The starting design was an antibody Fv modelled against a PadR-like family transcriptional regulator from Sphingomonadales. All structures and binding outcomes described here were predicted by computation, and none was measured in a laboratory.

Target sequence: MRKARAPSKATRSALISLLNASEGKYGYEIMREAGIGPGTLYPMLARLEDQEILVSRWQEASVEGRPPRHIYELTKTGRIFAQSLVDATHLAPAPQLKPKSA

Starting design: VH: QVQLQESGPGLVKPSQTLSLTCSFSGFSLSTEDSELGWIRQPSGKGLEWLAHIFEAEMILYNPSLKSRLTISKDTSKNQVSLKITSVTAADTAVYFCAHAEGADFPAYYWGQGTLVTVSS VL: DIQMTQSTSSLSASVGDRVTITCRASQSVGNYLNWYQQKPGKAVKLLIYYSSKLSSGVPSRFSGSGSGTDYTLTISSLQQEDFATYFCQQGLYAYLTFGQGTKLEIK

Modelled complex:
Amino acid sequence: MRKARAPSKATRSALISLLNASEGKYGYEIMREAGIGPGTLYPMLARLEDQEILVSRWQEASVEGRPPRHIYELTKTGRIFAQSLVDATHLAPAPQLKPKSA
Amino acid sequence: QVQLQESGPGLVKPSQTLSLTCSFSGFSLSTEDSELGWIRQPSGKGLEWLAHIFEAEMILYNPSLKSRLTISKDTSKNQVSLKITSVTAADTAVYFCAHAEGADFPAYYWGQGTLVTVSS
Amino acid sequence: DIQMTQSTSSLSASVGDRVTITCRASQSVGNYLNWYQQKPGKAVKLLIYYSSKLSSGVPSRFSGSGSGTDYTLTISSLQQEDFATYFCQQGLYAYLTFGQGTKLEIK
Repeated sequence: MRKARAPSKATRSALISLLNASEGKYGYEIMREAGIGPGTLYPMLARLEDQEILVSRWQEASVEGRPPRHIYELTKTGRIFAQSLVDATHLAPAPQLKPKSA
Repeated sequence: QVQLQESGPGLVKPSQTLSLTCSFSGFSLSTEDSELGWIRQPSGKGLEWLAHIFEAEMILYNPSLKSRLTISKDTSKNQVSLKITSVTAADTAVYFCAHAEGADFPAYYWGQGTLVTVSS
Repeated sequence: DIQMTQSTSSLSASVGDRVTITCRASQSVGNYLNWYQQKPGKAVKLLIYYSSKLSSGVPSRFSGSGSGTDYTLTISSLQQEDFATYFCQQGLYAYLTFGQGTKLEIK
């Protein structure tokens, strides 16, 4: 296990994507914003949920006939952790990129 | 409402390239977070996932078939295509396209399927 | 690669029976387990997603349960229209895999 649970680049990017959410995000939004694929994302989200960094819920589509969405949202602890990653970088990414400093 | 229809050649000779098209309506791959995938089923056998394509050209292939597969989209025609090179009799199957959202990969809508037979 | 095993390939039952179909994954799939129904000449239908959630328009006699590696689909009172082939499928790992199917036949 890595000391201090230093997150991978992929994990950092996903957490920063979620930090910008007011009401959570579904997997495709996180993949797009973090630049990672589903093979990396879904096992990662499952681990983060086990660690209580995030929670999830299924949201029915507002338009009938559309599939429901699996929504992921940071816990209070998760937001504190994600914010600390933003504060440590000093780069305001090209909007690139990711949400930035708080 | 989401609608999907596959079309294909029906019969293909061994070693040739199999080309399939899925025509769809009721969603957009250019402005919605939707995905479209291909699944096949040989006669009397199980379902085998082949490929998915997402908005922004993110693509996943079944790794056992990856070297033979190419998926692409034409958003102006609402079509997704799949090519399988160097076909053999093992590629004889019903080919389905399917629609999903949110990359959790439940395929909510399926086409009726199109049979492709690989035979001399 | 994830293997999904449906140990029963064919099952006979009568209208009104309670039917249980099982699915085992070669490793935990974290409730990312879906069930589909296939009838000849018809589009494949999603019944259950995320282990236990009923897809829109699916009758309440269908239910799903399980966790980790072991999952079940239950039909509480079999109807004539339920004779079909049922597939499980994992969606946690990107390389989606299906079980081999369980054909439910009229006794």

Binder residues are marked HC for the heavy chain or LC for the light chain, and residues with no prefix belong to the target. Numbering runs sequentially along each chain and follows no antibody scheme.

The design sat across both charged and ring-rich surfaces. Acidic HC E32, HC D33 and HC E101 formed salt bridges with a group of target arginines, R32, R66 and R69. HC Y108 and LC Y49 lay against the proline pair P67 and P68, while LC Y49, LC Y50, LC K53 and HC D104 gathered around W58. Both CDR3 loops and LC Y32 met the helix residue Y42, and CDR-H2 rested on Y28 and P38.

## Trial 1: HC Y108->L

HC Y108, in CDR-H3, lay against the target's P67 and P68. With leucine in its place, predicted binding fell steeply, and the starting design remained the running best. The variant could not be placed reliably on the target. Proline rings stack well on aromatic faces, and a branched leucine probably made a poor substitute for that flat surface.

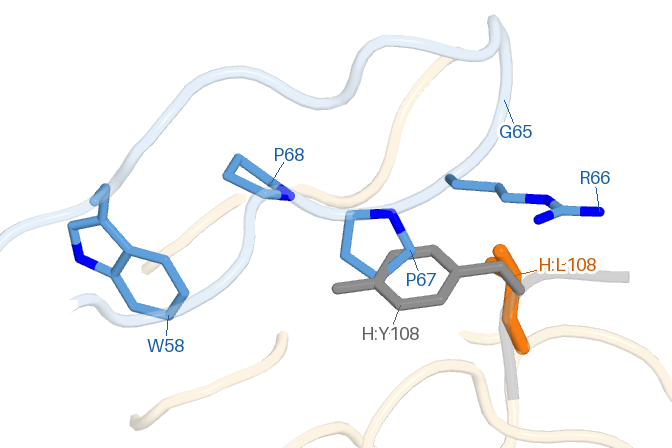
HC Y108->L near target W58, P67 and P68, with the old side chain gray, the new one orange and target residues blue. Only one of the repeated predictions is pictured each time, with dashes for its possible hydrogen bonds; the discussion ignores those that don't recur across predictions.

## Trial 2: LC Y49->V

LC Y49, a framework residue, touched both W58 and P68. The valine variant was predicted to bind the target far worse and was set aside. Its position on the target was uncertain, but valine is presumably too short to span the strand tryptophan and the loop proline as tyrosine had.

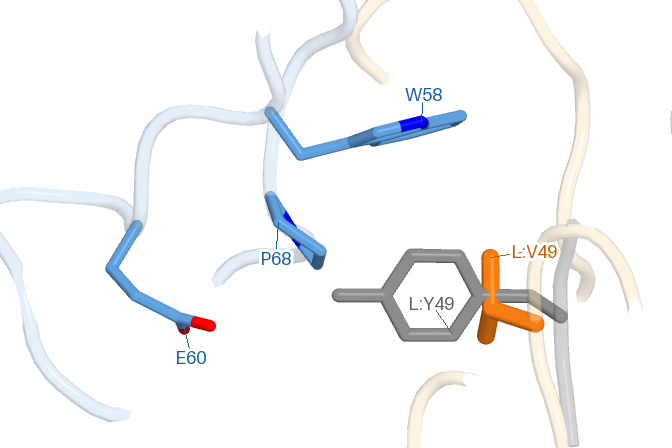
LC Y49->V, laid onto the earlier pose, with target W58, E60 and P68.

## Trial 3: HC Y108->R

Arginine replaced the tyrosine that covered P67 and P68. Against the running best, the edit likely lost on binding by a wide margin. No dependable model of the complex emerged. Arginine is long enough for the site, but it lacks an aromatic ring, and its positive charge may have been unwelcome beside a loop carrying R66 and R69.

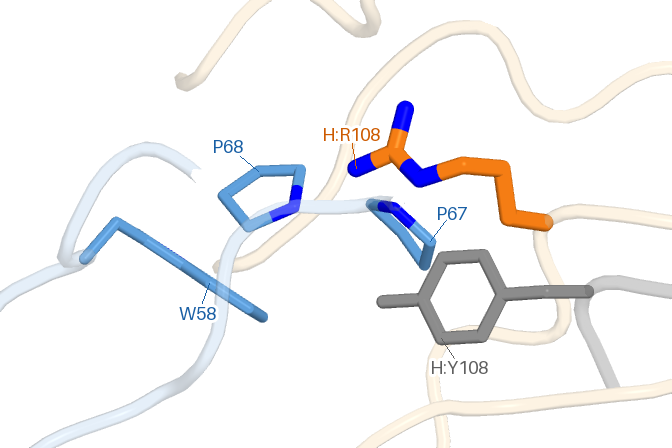
HC Y108->R beside target W58, P67 and P68.

## Trial 4: LC K53->Y + LC L92->Y

LC K53 leaned on W58, and LC L92 on Y42 and P43. Versus the running best, the double tyrosine variant was probably much the weaker binder. Its contacts could not be assigned with confidence. Either new ring may have crowded an already occupied surface, but the two effects could not be separated.

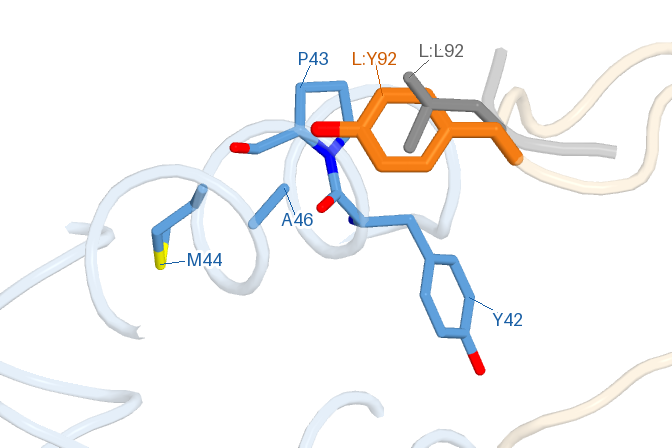
LC L92->Y, laid onto the earlier pose, with target Y42, P43, M44 and A46.

## Trial 5: LC Y50->I

LC Y50, in CDR-L2, rested against W58 and H70. In the prediction, isoleucine there rendered the binder far less sticky toward the target, with no clear way of docking. Both target side chains are flat rings, which plausibly fit another ring better than a compact, beta-branched group.

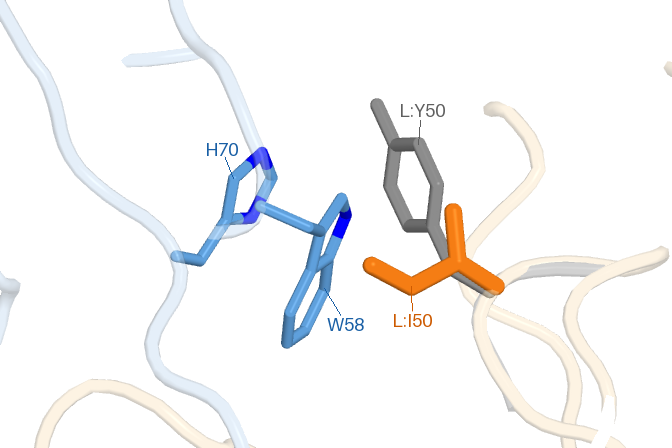
LC Y50->I, laid onto the earlier pose, with target W58 and H70.

## Trial 6: HC E32->D

HC E32, in CDR-H1, formed a salt bridge with R66. With aspartate in place, predicted binding rose, and this variant became the running best.

HC D32 kept the salt bridge, packed against R66 and made a backbone hydrogen bond to R69. Nearby, HC S34 gained a hydrogen bond to R66, although HC D104 lost one to H70. Carrying the same charge on a side chain one methylene shorter probably let the loop settle closer to the arginines.

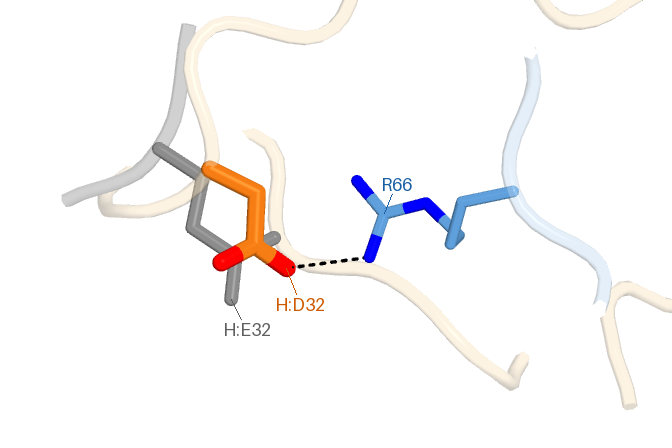
HC E32->D beside target R66.

## Trial 7: LC Y32->W + LC A94->I

LC Y32 touched Y42 and H70 and hydrogen-bonded to Y72, whereas LC A94 only grazed G39. The variant was predicted to bind the target far worse, and its placement was unreliable. Tryptophan lacks the tyrosine hydroxyl, and isoleucine adds bulk near a target helix, so either edit could have been responsible.

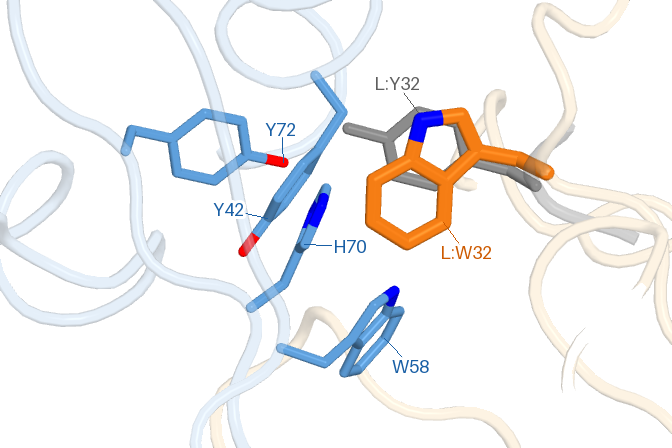
LC Y32->W among target Y42, W58, H70 and Y72.

## Trial 8: HC D32->W

HC D32 paired with R66 and reached R69 through its backbone. Against the running best, tryptophan there likely lost heavily on binding. The modelling gave no trustworthy arrangement, but a large neutral ring cannot form a salt bridge and may have obstructed the loop's approach.

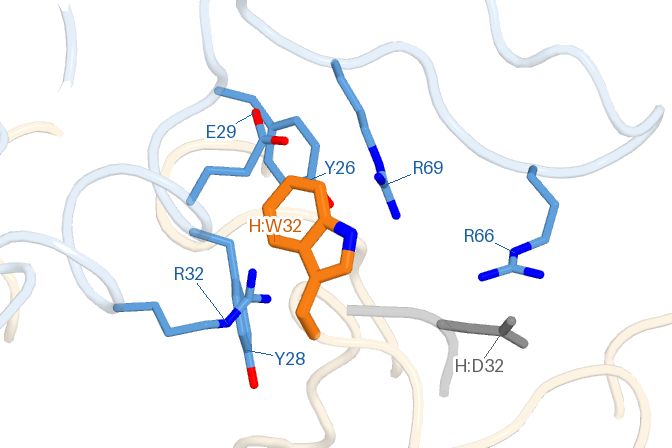
HC D32->W, laid onto the earlier pose, with target Y26, Y28, R32, R66 and R69.

## Trial 9: HC E101->W + HC Y109->E

HC E101 formed salt bridges with R66 and R69 and touched P67. HC Y109 lay against G65 and hydrogen-bonded to its backbone. Versus the running best, the variant was probably an equally good binder, and it was not carried forward.

The binder shifted on the target. HC W101 packed against R66 and P67, while HC E109 found no lasting partner. HC D104 gained contacts with H70 and Y72, but HC S34 let go of R66, HC F54 of Y28, and HC Y108 of P67. The new contacts apparently offset those given up.

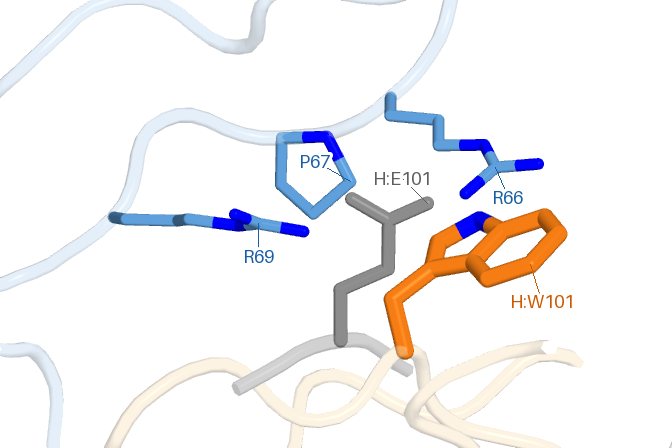
HC E101->W beside target R66, P67 and R69.

## Trial 10: HC D32->P

Proline replaced the aspartate that engaged R66 and R69. The edit was predicted to leave the binder much less sticky toward the target, and no bound geometry could be trusted. Proline removes the charge and restricts the backbone, either of which could have undone the fit to the arginines.

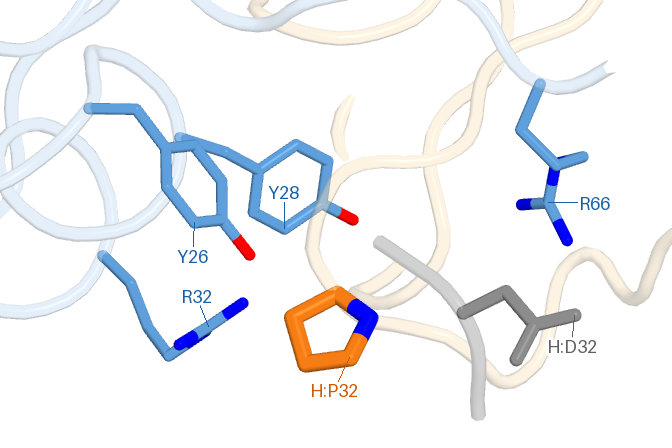
HC D32->P, laid onto the earlier pose, with target Y26, Y28, R32 and R66.

## Trial 11: HC D33->L

HC D33 touched Y26 and Y28, hydrogen-bonded to Y26 and formed a salt bridge with R32. With leucine in place, predicted binding stayed level, so the aspartate was retained.

HC L33 lost both polar bonds but packed against Y26, Y28 and R69, and HC D104 regained its hydrogen bond to H70. Nonpolar contact with the tyrosines may have helped make up for the missing charge pair.

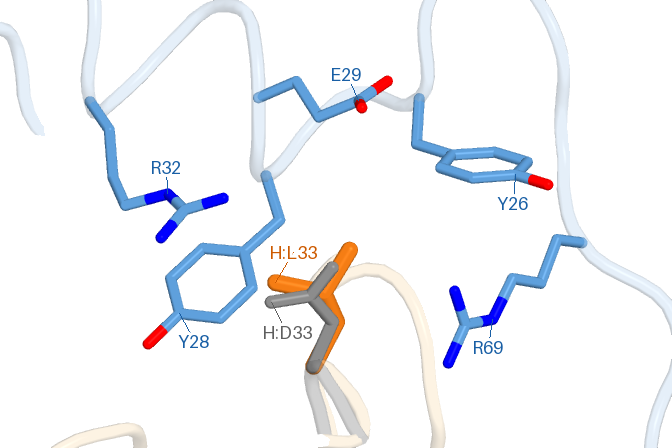
HC D33->L among target Y26, Y28, R32 and R69.

## Trial 12: HC E101->Y + LC Y32->W

HC E101 engaged R66, P67 and R69, while LC Y32 met Y42, H70 and Y72. The variant was predicted to bind the target worse, and its new contacts remained uncertain. LC Y32->W had now appeared in two losing pairs, which cast suspicion on it, although the lost salt bridges of HC E101 could also have contributed.

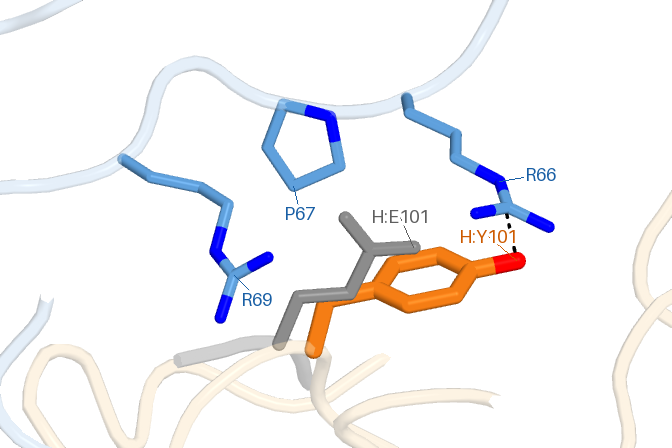
HC E101->Y beside target R66, P67 and R69.

## Trial 13: LC Y50->L

Leucine replaced the tyrosine lying against W58 and H70. Against the running best, the edit likely lost a great deal of binding, and it yielded no convincing complex. Since leucine fared as isoleucine had, the missing tyrosine seemed a better explanation than the branching of its replacement.

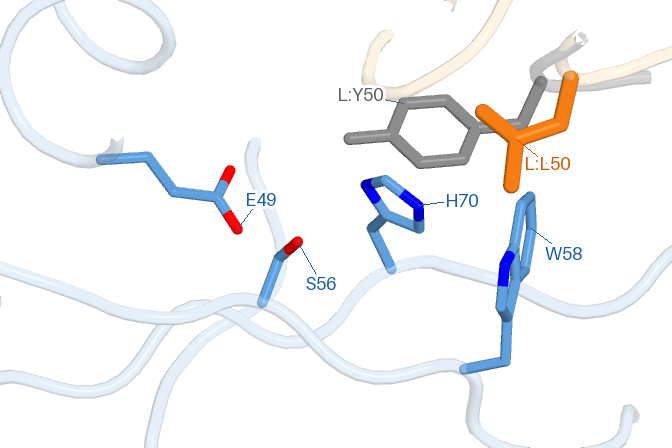
LC Y50->L with target E49, S56, W58 and H70.

## Trial 14: HC L60->D + HC Y108->F

In the running best, HC L60 touched P38 and HC Y108 touched P67. Versus that design, the variant was probably the stronger binder, and both edits were carried forward alongside HC D32.

HC D60 still touched P38, and HC F108 covered both P67 and P68. Elsewhere, HC M58 met R32, HC P106 met W58, and HC D104 hydrogen-bonded to H70. Phenylalanine keeps the ring that leucine and arginine lacked, and shedding the hydroxyl may have helped it seat. Neither edit was tried alone, however, so the gain belonged to the pair.

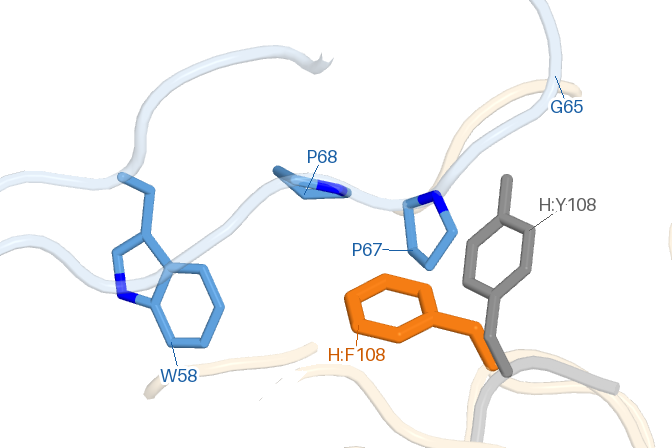
HC Y108->F near target W58, G65, P67 and P68.

## Trial 15: LC Y49->V

The tyrosine spanning W58 and P68 was again changed to valine, this time in the new running best. In the prediction, the edit made the binder far less sticky toward the target and left its position unresolved. The same result in two backgrounds suggested a need for a large side chain at this framework site.

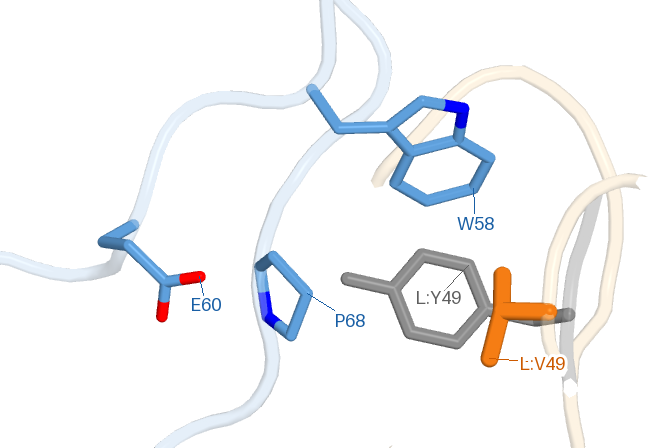
LC Y49->V, overlaid on the preceding pose, near target W58, E60 and P68.

## Trial 16: HC D32->T + HC F108->E

HC D32 held its salt bridge to R66, and HC F108 covered the proline pair. With threonine and glutamate in their places, predicted binding fell sharply. No reliable structure showed why, but the pair removed both a charge partner for the arginine and an aromatic face for the prolines, and either loss might have sufficed.

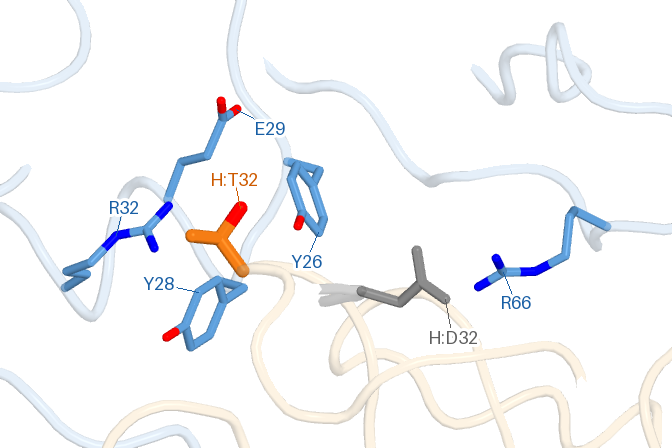
HC D32->T, laid onto the earlier pose, with target Y26, Y28, R32 and R66.

## Trial 17: LC Y50->L + LC Y93->F

LC Y50 contacted W58 and H70, and LC Y93 lay on P43. The variant was predicted to bind the target far worse, with no well-defined placement. LC Y50->L had been very costly on its own and could account for the result, leaving the effect of LC Y93->F unknown.

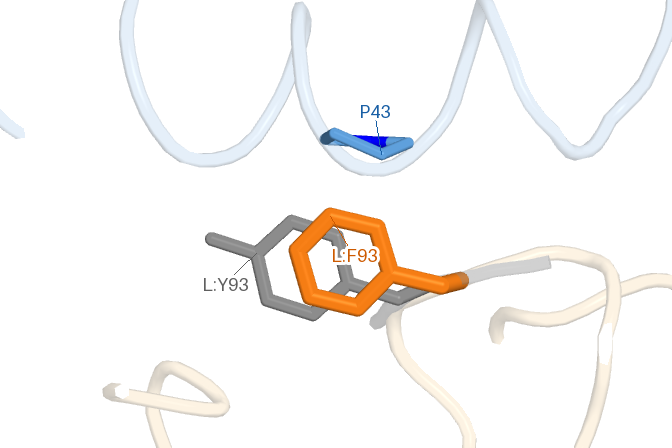
LC Y93->F beside target P43.

## Trial 18: HC P106->I

HC P106, in CDR-H3, rested against W58. Against the running best, isoleucine there likely won on binding, and the edit was kept.

HC I106 still touched W58, and its neighbor HC F105 now packed against P38 and Y42. HC D33 lost a backbone hydrogen bond to R69, and HC M58 left R32. Removing the proline's constraint may have let the loop bring its phenylalanine onto the target helix while preserving a nonpolar contact with the tryptophan.

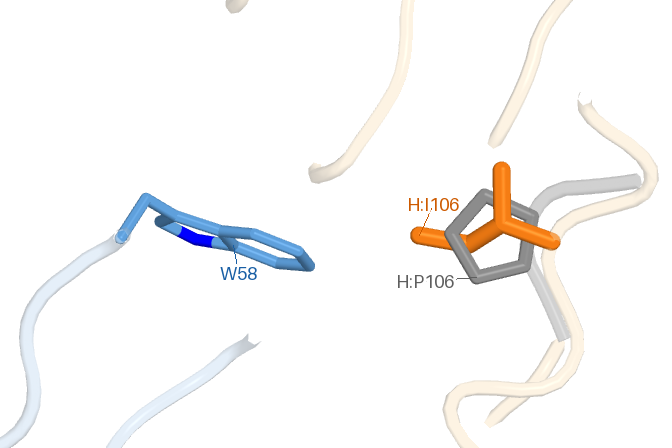
HC P106->I beside target W58.

## What the target wants from a binder

The best design overall carried HC E32->D + HC L60->D + HC P106->I + HC Y108->F and was predicted to bind far better than the start.

Final design: VH: QVQLQESGPGLVKPSQTLSLTCSFSGFSLSTDDSELGWIRQPSGKGLEWLAHIFEAEMIDYNPSLKSRLTISKDTSKNQVSLKITSVTAADTAVYFCAHAEGADFIAFYWGQGTLVTVSS VL: DIQMTQSTSSLSASVGDRVTITCRASQSVGNYLNWYQQKPGKAVKLLIYYSSKLSSGVPSRFSGSGSGTDYTLTISSLQQEDFATYFCQQGLYAYLTFGQGTKLEIK

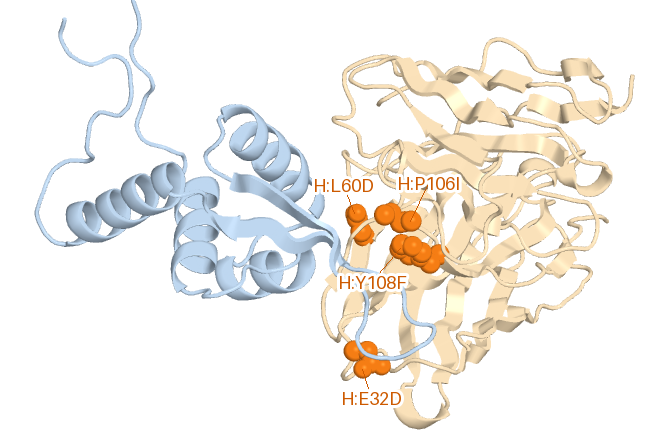
The whole final complex, with the target pale blue, the binder pale orange and the side chains that differ from the start shown as orange spheres.

The predictions favored aromatic side chains against the target's W58, P67, P68 and H70: tyrosine at LC 49 and LC 50, and phenylalanine or tyrosine at HC 108. Isoleucine was preferred to proline at HC 106, where it touched W58 while HC F105 covered P38 and Y42.

Opposite R66, they favored a short acid at HC 32, with aspartate ahead of glutamate. Other salt bridges looked more negotiable, since leucine was tolerated at HC 33, as was tryptophan at HC 101 when paired with HC Y109->E. The evidence for aspartate at HC 60, and for keeping LC Y32, LC K53 and LC L92, came only from paired edits and was less certain.

The changes to avoid, by these predictions, were aliphatic replacements at LC 49, LC 50 or HC 108, arginine and possibly glutamate at HC 108, and tryptophan or proline at HC 32.